Interviewer: A lone tryptophan sits among aliphatic side chains and arginines at this site on a sulfotransferase domain-containing protein from Myxococcia.

The target is: MRPIKIDTTSELLLGATGRALGAAADALDLAVRNLENVRRIANFLRGRMEFRVRPSDVFISSYPRSGTTLTQWILYLLTHEAQPDPEHLTKVSPWFERSLAIGEVTAADLERFPSPRVFKSHLPREWLPDGARYIYVERDPKDVLVSYFYFYRSYLGFHGSFDDFYRRFMEGRVQYGSWFDHVAGWRKRSTETDVLIVRYEDLVSDRKASIRRIVEFLGWERDERWIDRAVIESSFDAMKHRESVFDHATALLLERGVNQRTFLRAGLSGGAANEISEAQAREIRERSSLGRRPGIRRLAAFLQ

The starting minibinder, 66 residues long, is: MTKEAIRRFFEQLRRELDQSSNPDSKIAALLRELLDHLEEHPEALFDEDFFDDWFEKHEDRLDEAF

Predicted starting complex, target first:
Amino acid sequence: MRPIKIDTTSELLLGATGRALGAAADALDLAVRNLENVRRIANFLRGRMEFRVRPSDVFISSYPRSGTTLTQWILYLLTHEAQPDPEHLTKVSPWFERSLAIGEVTAADLERFPSPRVFKSHLPREWLPDGARYIYVERDPKDVLVSYFYFYRSYLGFHGSFDDFYRRFMEGRVQYGSWFDHVAGWRKRSTETDVLIVRYEDLVSDRKASIRRIVEFLGWERDERWIDRAVIESSFDAMKHRESVFDHATALLLERGVNQRTFLRAGLSGGAANEISEAQAREIRERSSLGRRPGIRRLAAFLQ
Amino acid sequence: MTKEAIRRFFEQLRRELDQSSNPDSKIAALLRELLDHLEEHPEALFDEDFFDDWFEKHEDRLDEAF
């Protein structure tokens, strides 16, 4: 006789089987991603090894969410007078490590780019080739944290609270690791003639002066009219009208055909005050003053 | 995914390394070690931290190769 026990047992078995299948699917997805990561690592390492730097090369470097896109656009405007908008910034200023890893470009493809070549990167300085010029864009870590939280929710499947993400960020358990170590590593190079540190906040609030610093640093000659055009066309409103050139979803669609609406988050400084507690802000300030310390670097981040 | 499919995938990657412009480089050697490890220890494919750990473990070799 098996009336209720059989039915209850069948429900429990189906539930356990369902959870087991879900866990197996997640594990298989991870294994597939790790197999693809072997290929992407091979592509990056070979490309980095074969890459031949030019003295005119420019690396726009930053921790994620620090204004690299704005800087890439400014350099596009400074190198392409009155030209049509590109399909996306990645087509004219490749994301160095990711474009190599996913096979979007090879080192041979990059040899066909006209000088000056402008690249985006989130790598630490020691992983970039020597012999170029490096513009490091630094942003208030409180604003970085908030921007990264929303990026993780939109693109990386994060569903936890802000306080959960705050802990992850402070511990460097995010793509490209600890903001504090990343910035400290680049700031050690700030006295070198080939490194320029630029604050995102100055690119927003004092943009003409910032553009002049960049032009002078790069040794480029641009007349006042060209600089004024770059200032106007790099405003938040001007870039908002061109959102598809800059947004992450468009880059992802170009890579693999994902159809997802994308929002350019407002570029205002100080927005973080509404999300961050005073205790959290104090901890960030104290951690910023300690300088670099050992931690998880999360260098495989570009594989995702 | 079957053992045979994984083995064919790694064989394809090994062929790409052998046919590259620098098949005897330090980078190629490191990549072959990675493939050998994953074939010997395929459970690593199910470890979400494996590649972050791999980069950290081999940081000095990667820095030297670059």

Designer: The structures are predictions, and every binding verdict is computed from them rather than measured.

Interviewer: Suppose someone swaps Glu16Asp, Glu48Tyr, Phe51Trp and Glu59Tyr into the binder. Is that an upgrade?

Designer: No, a predicted downgrade, with no reliable placement. Phe51 nestles against target Asn34, Asn37, Val38 and Ile41, where tryptophan may be too bulky. Salt bridges from Glu16 and Glu59 to target arginines are also at risk.

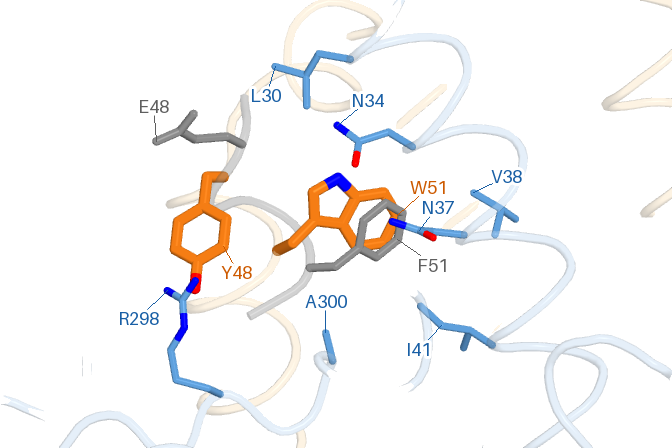
Phe51Trp and Glu48Tyr on the earlier pose near target Leu30 and Val38, with old side chains gray, new ones orange and target residues blue. Throughout, dashed lines are the polar contacts of just the one model drawn; some don't hold up in repeat predictions, and the text doesn't count them.

Interviewer: Would Met1Ile make the binder better?

Designer: Probably not; it looks unchanged. Isoleucine gives up methionine's contacts with target Val32 and Leu35, suggesting they matter little.

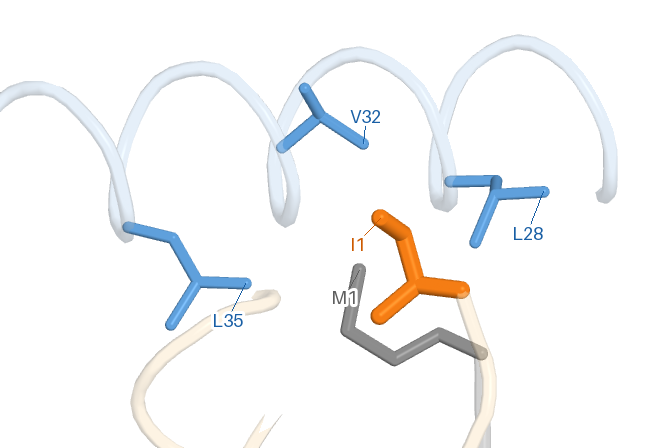
Met1Ile near target Val32 and Leu35.

Interviewer: Suppose Leu13Val, Ile27Val, Leu34Val and Phe66Tyr go in. What happens to binding?

Designer: It probably weakens, and the placement becomes uncertain. Shorter valines might loosen Leu13's fit against target Val38 and Arg39, or Ile27's against target Leu45 and Met49.

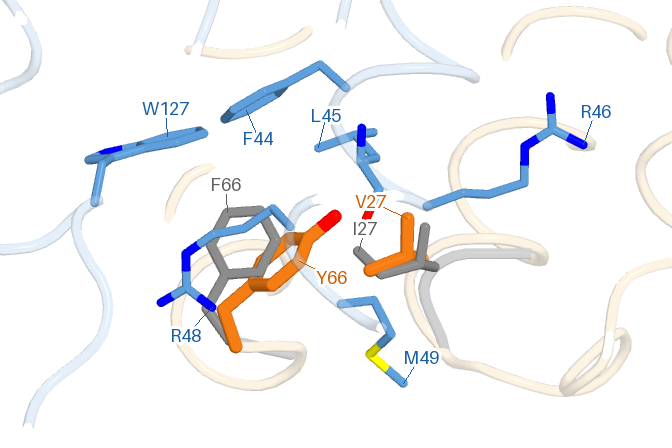
Phe66Tyr and Ile27Val on the earlier pose near target Leu45, Met49 and Trp127.

Interviewer: Would Ser21Phe with Phe51Leu be an upgrade?

Designer: Yes, a predicted upgrade, and this becomes the working design. Position 21 trades a hydrogen bond to target Glu50 for packing against target Arg46 and Met49, whose long side chains suit a ring. The smaller Leu51 keeps target Asn34 and Val38, and the binder shifts. Either substitution could be responsible.

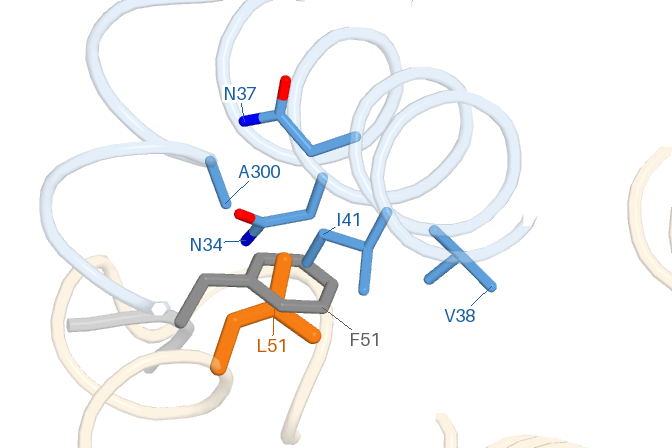
Phe51Leu near target Asn34 and Val38.

Interviewer: Would Met1Ile, Phe10Leu, Glu56Asp and Glu59Ala make it better?

Designer: Probably, yes, by a lot, so all four carry forward. Leu10 still meets target Leu35, while positions 56 and 59 lose salt bridges to target Arg297 and Arg293. The contacts don't explain the gain.

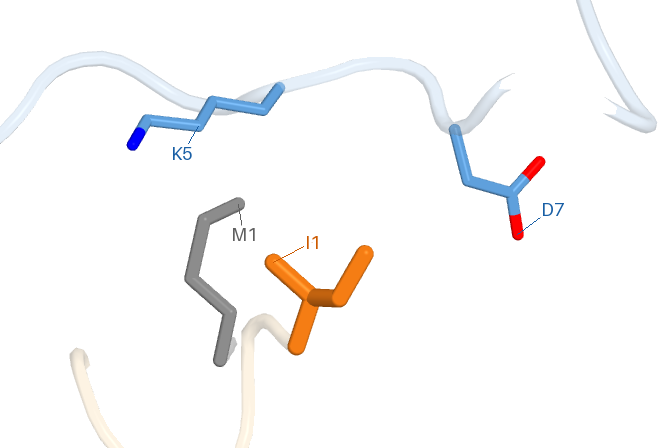
Met1Ile near target Lys5 and Asp7, with the old binder laid onto the new pose.

Interviewer: What happens with the reversal Asp56Glu?

Designer: Probably little change at all, so aspartate stays. Both only graze the target around Ile296, suggesting the previous step's gain arises elsewhere.

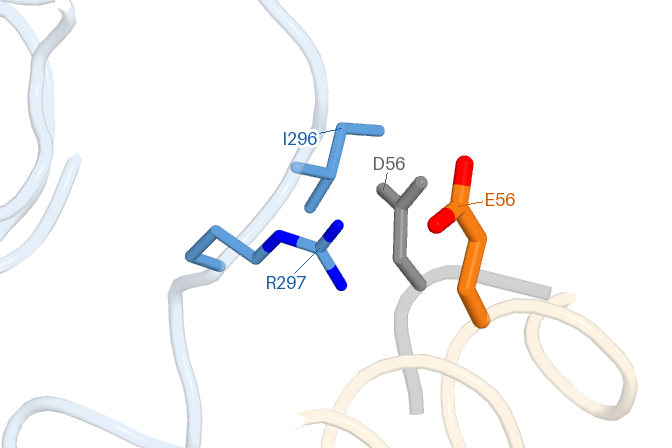
Asp56Glu near target Ile296 and Arg297.

Interviewer: Suppose someone swaps in Ile27Trp, Leu45Tyr, Asp49Arg and Ala59Gln. An upgrade?

Designer: No, a large predicted downgrade, without a dependable pose. Asp49 pairs with target Arg298, which arginine could repel. The big rings may also crowd spots where binder Ile27 and Leu45 already fit.

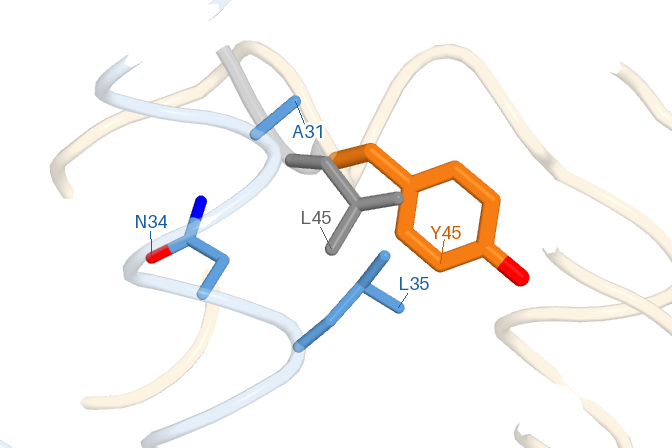
Binder Leu45Tyr near target Ala31, Asn34 and Leu35.

Interviewer: Would Asp47Asn improve the binder?

Designer: Probably, yes, and it joins the working design. The backbone hydrogen bond to target Asn34 persists, while binder Ser20 loses one to target Arg46. Removing a charge may help, but the contacts don't show why.

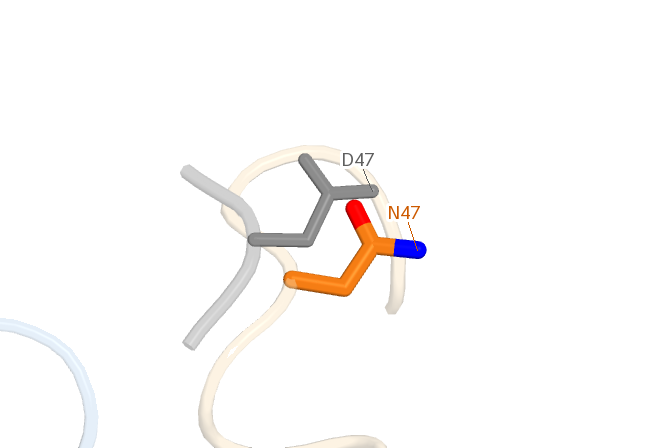
Asp47Asn in close-up.

Interviewer: Suppose Phe21Glu, Leu38Lys, Asp56Ile and Asp63Asn are introduced. What happens?

Designer: Binding probably weakens sharply, and no trustworthy pose emerges. Glutamate removes the ring lying against target Arg46 and Met49, and lysine brings charge near nonpolar target Val38. Either could hurt.

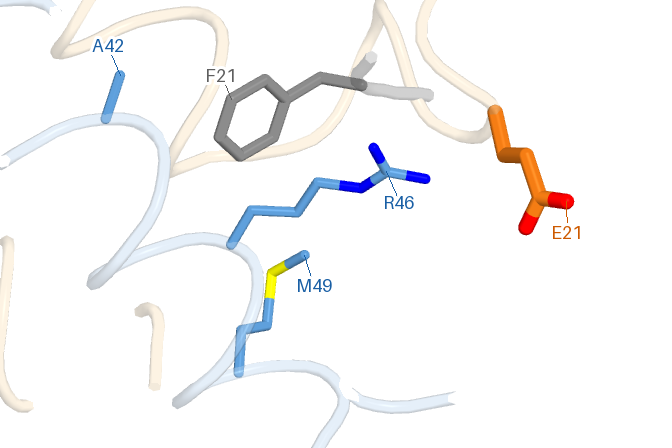
Phe21Glu on the earlier pose near target Ala42, Arg46 and Met49.

Interviewer: Are Leu13Met, Phe21Tyr, Asp56Gly and Ala59Trp an upgrade?

Designer: No, a modelled downgrade. Met13 loses target Val38, Tyr21 has no stable partner, and Gly56 only skims target Arg297. Trp59 reaches target Trp127, but binder Leu62 loses it, so the added ring may merely displace existing packing.

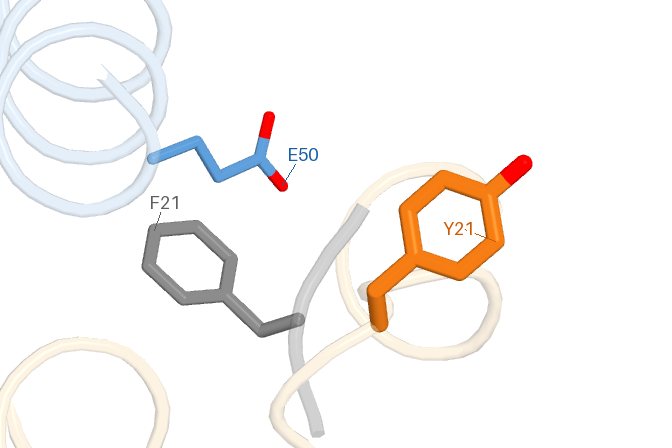
Phe21Tyr near target Glu50, with the old binder laid onto the new pose.

Interviewer: Would Phe9Tyr, Leu51Met, Asp52Leu and Phe66Glu make it better?

Designer: Probably not; it looks far worse. Leucine cannot make Asp52's hydrogen bonds to the target backbone at Leu299 and Ala300. Glu66 exchanges broad packing for a salt bridge to target Arg48. Tyr9's new hydrogen bonds to target Glu36 and Arg39 apparently don't compensate.

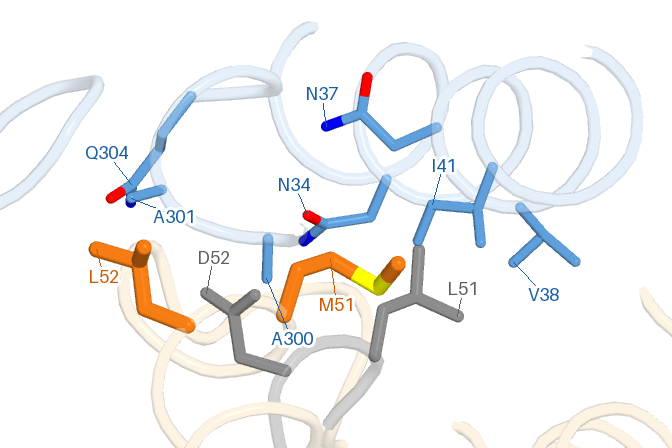
Leu51Met and Asp52Leu near target Val38, Ile41 and Ala300.

Interviewer: What happens to binding with Phe9Asn, Glu16Lys, Leu45Ile and Asp63Gly?

Designer: It probably weakens greatly. Ile45 keeps leucine's contacts, so suspicion falls around target Arg39, which loses Phe9's ring and faces a positive lysine in place of its Glu16 salt bridge.

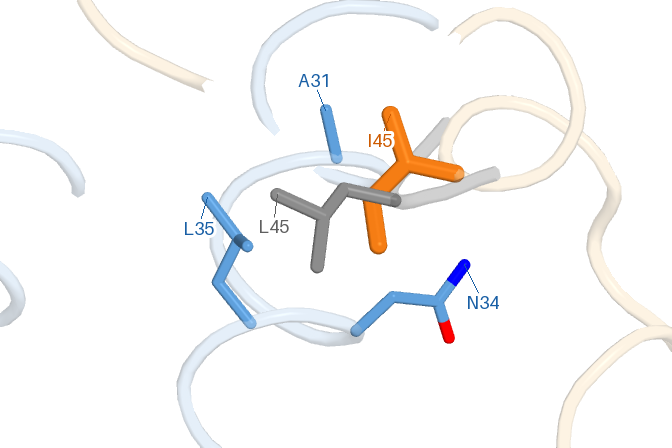
Binder Leu45Ile near target Ala31, Asn34 and Leu35.

Interviewer: Suppose a step brings Leu17Val, Ile27Met, Phe46Tyr and Asp49Asn. An upgrade?

Designer: Yes, a predicted upgrade, and all four are kept. Met27 still covers target Leu45 and Met49, and Tyr46 still covers target Ala27 and Ala31. Binder Ser20 regains its hydrogen bond to target Arg46, which may help, but no single substitution earns the credit.

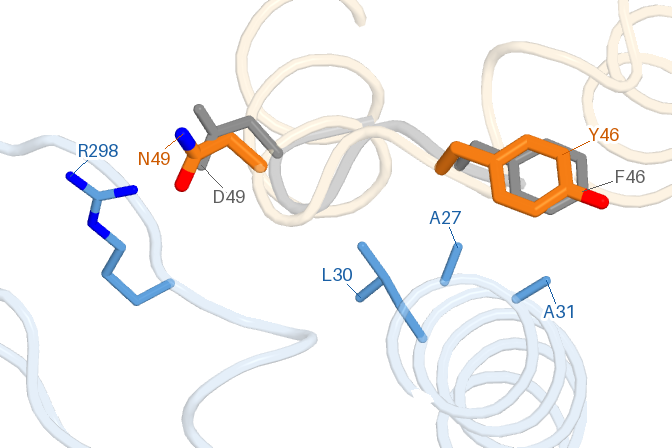
Phe46Tyr and Asp49Asn near target Ala27, Ala31 and Arg298.

Interviewer: Would Glu16Tyr, Leu38Phe, Asn49Glu and Leu62Asp make it better?

Designer: Probably not; it looks much worse, with the pose unresolved. Tyrosine forfeits the salt bridge to target Arg39, and aspartate likely suits Leu62's nonpolar partners, target Leu45 and Trp127, poorly.

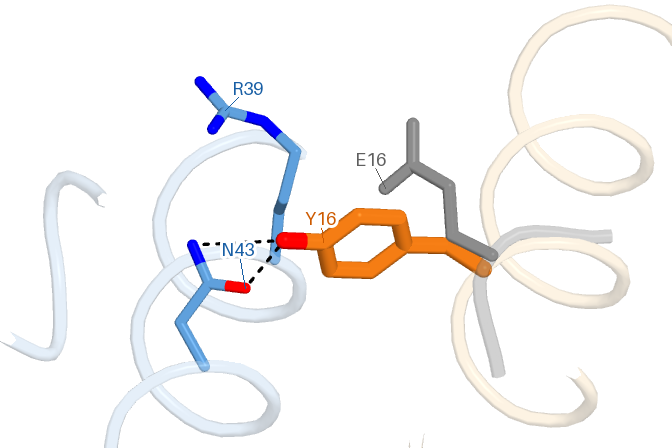
Glu16Tyr near target Arg39 and Asn43.

Interviewer: Suppose Phe55Met is introduced alone. What happens?

Designer: Binding probably weakens a great deal. Yet methionine keeps target Ile41 and Leu299 and adds target Trp127 and Ala300, though binder Phe9 loses target Arg39. The contacts hardly explain such a drop; perhaps a rigid ring fills this space better than a flexible chain.

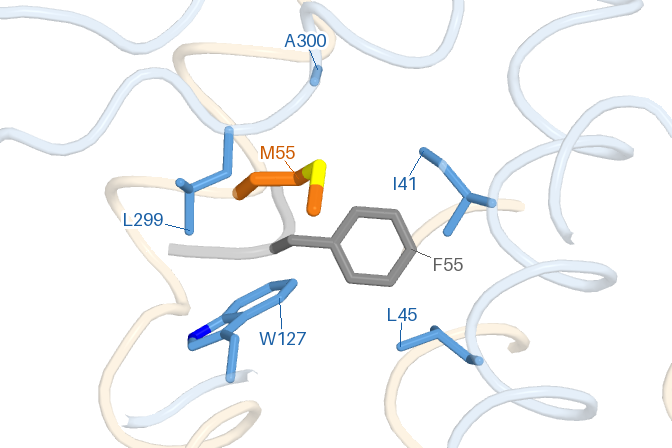
Phe55Met near target Ile41, Trp127 and Leu299.

Interviewer: Would Ala44Asp be an upgrade?

Designer: No, more of a wash in the predictions, so alanine stays. Either residue only brushes target Asn34.

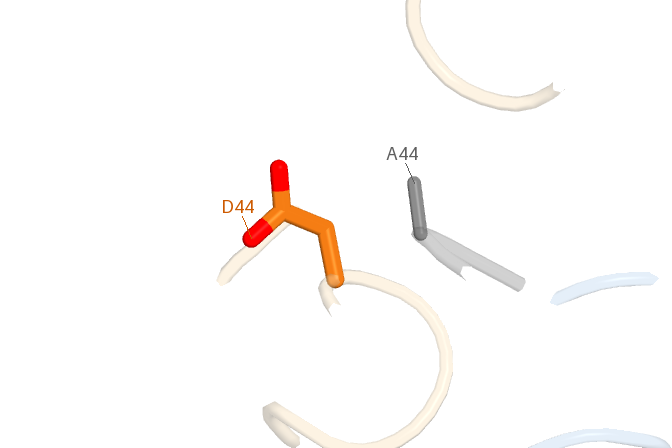
Ala44Asp in close-up.

Interviewer: Which design comes out best overall?

Designer: The working design from the step that brings in Met27 and Tyr46, predicted to bind far better than the start.

Its sequence is: ITKEAIRRFLEQLRREVDQSFNPDSKMAALLRELLDHLEEHPEALYNENFLDDWFDKHADRLDEAF

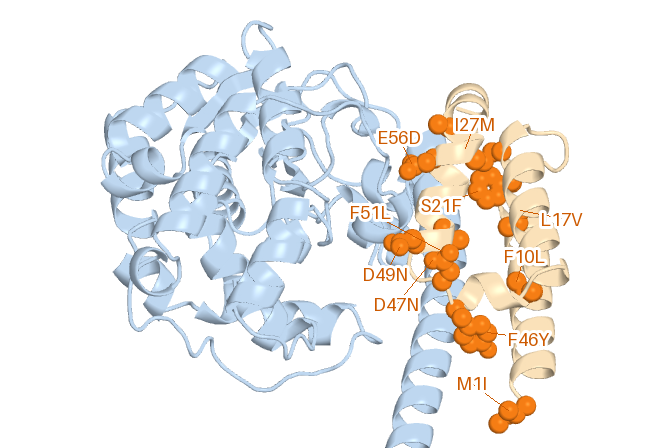
The final complex, with the target pale blue, the binder pale orange and side chains that differ from the start as orange spheres.

Interviewer: So what does this target want from a binder?

Designer: The predictions favor a largely nonpolar face along the target helix running from Ala27 to Met49. Binder Leu45 and Tyr46 cover one end, and Phe9 and leucines 10, 13 and 51 the middle. Binder Phe21, Met27, Leu62 and Phe66 cover the other end, the last two also meeting target Trp127. The clearest single case is phenylalanine at binder position 55, against target Ile41 and Leu299.

Around that face, they favor an acid at binder position 16 for target Arg39, aspartate at 52 for the target backbone, and asparagine over aspartate at 47. They disfavor charges replacing the packing residues at 21, 62 and 66, positive side chains facing target arginines, and bulkier rings at 27, 45 or 51. Those cautions come from grouped substitutions, so each remains an inference.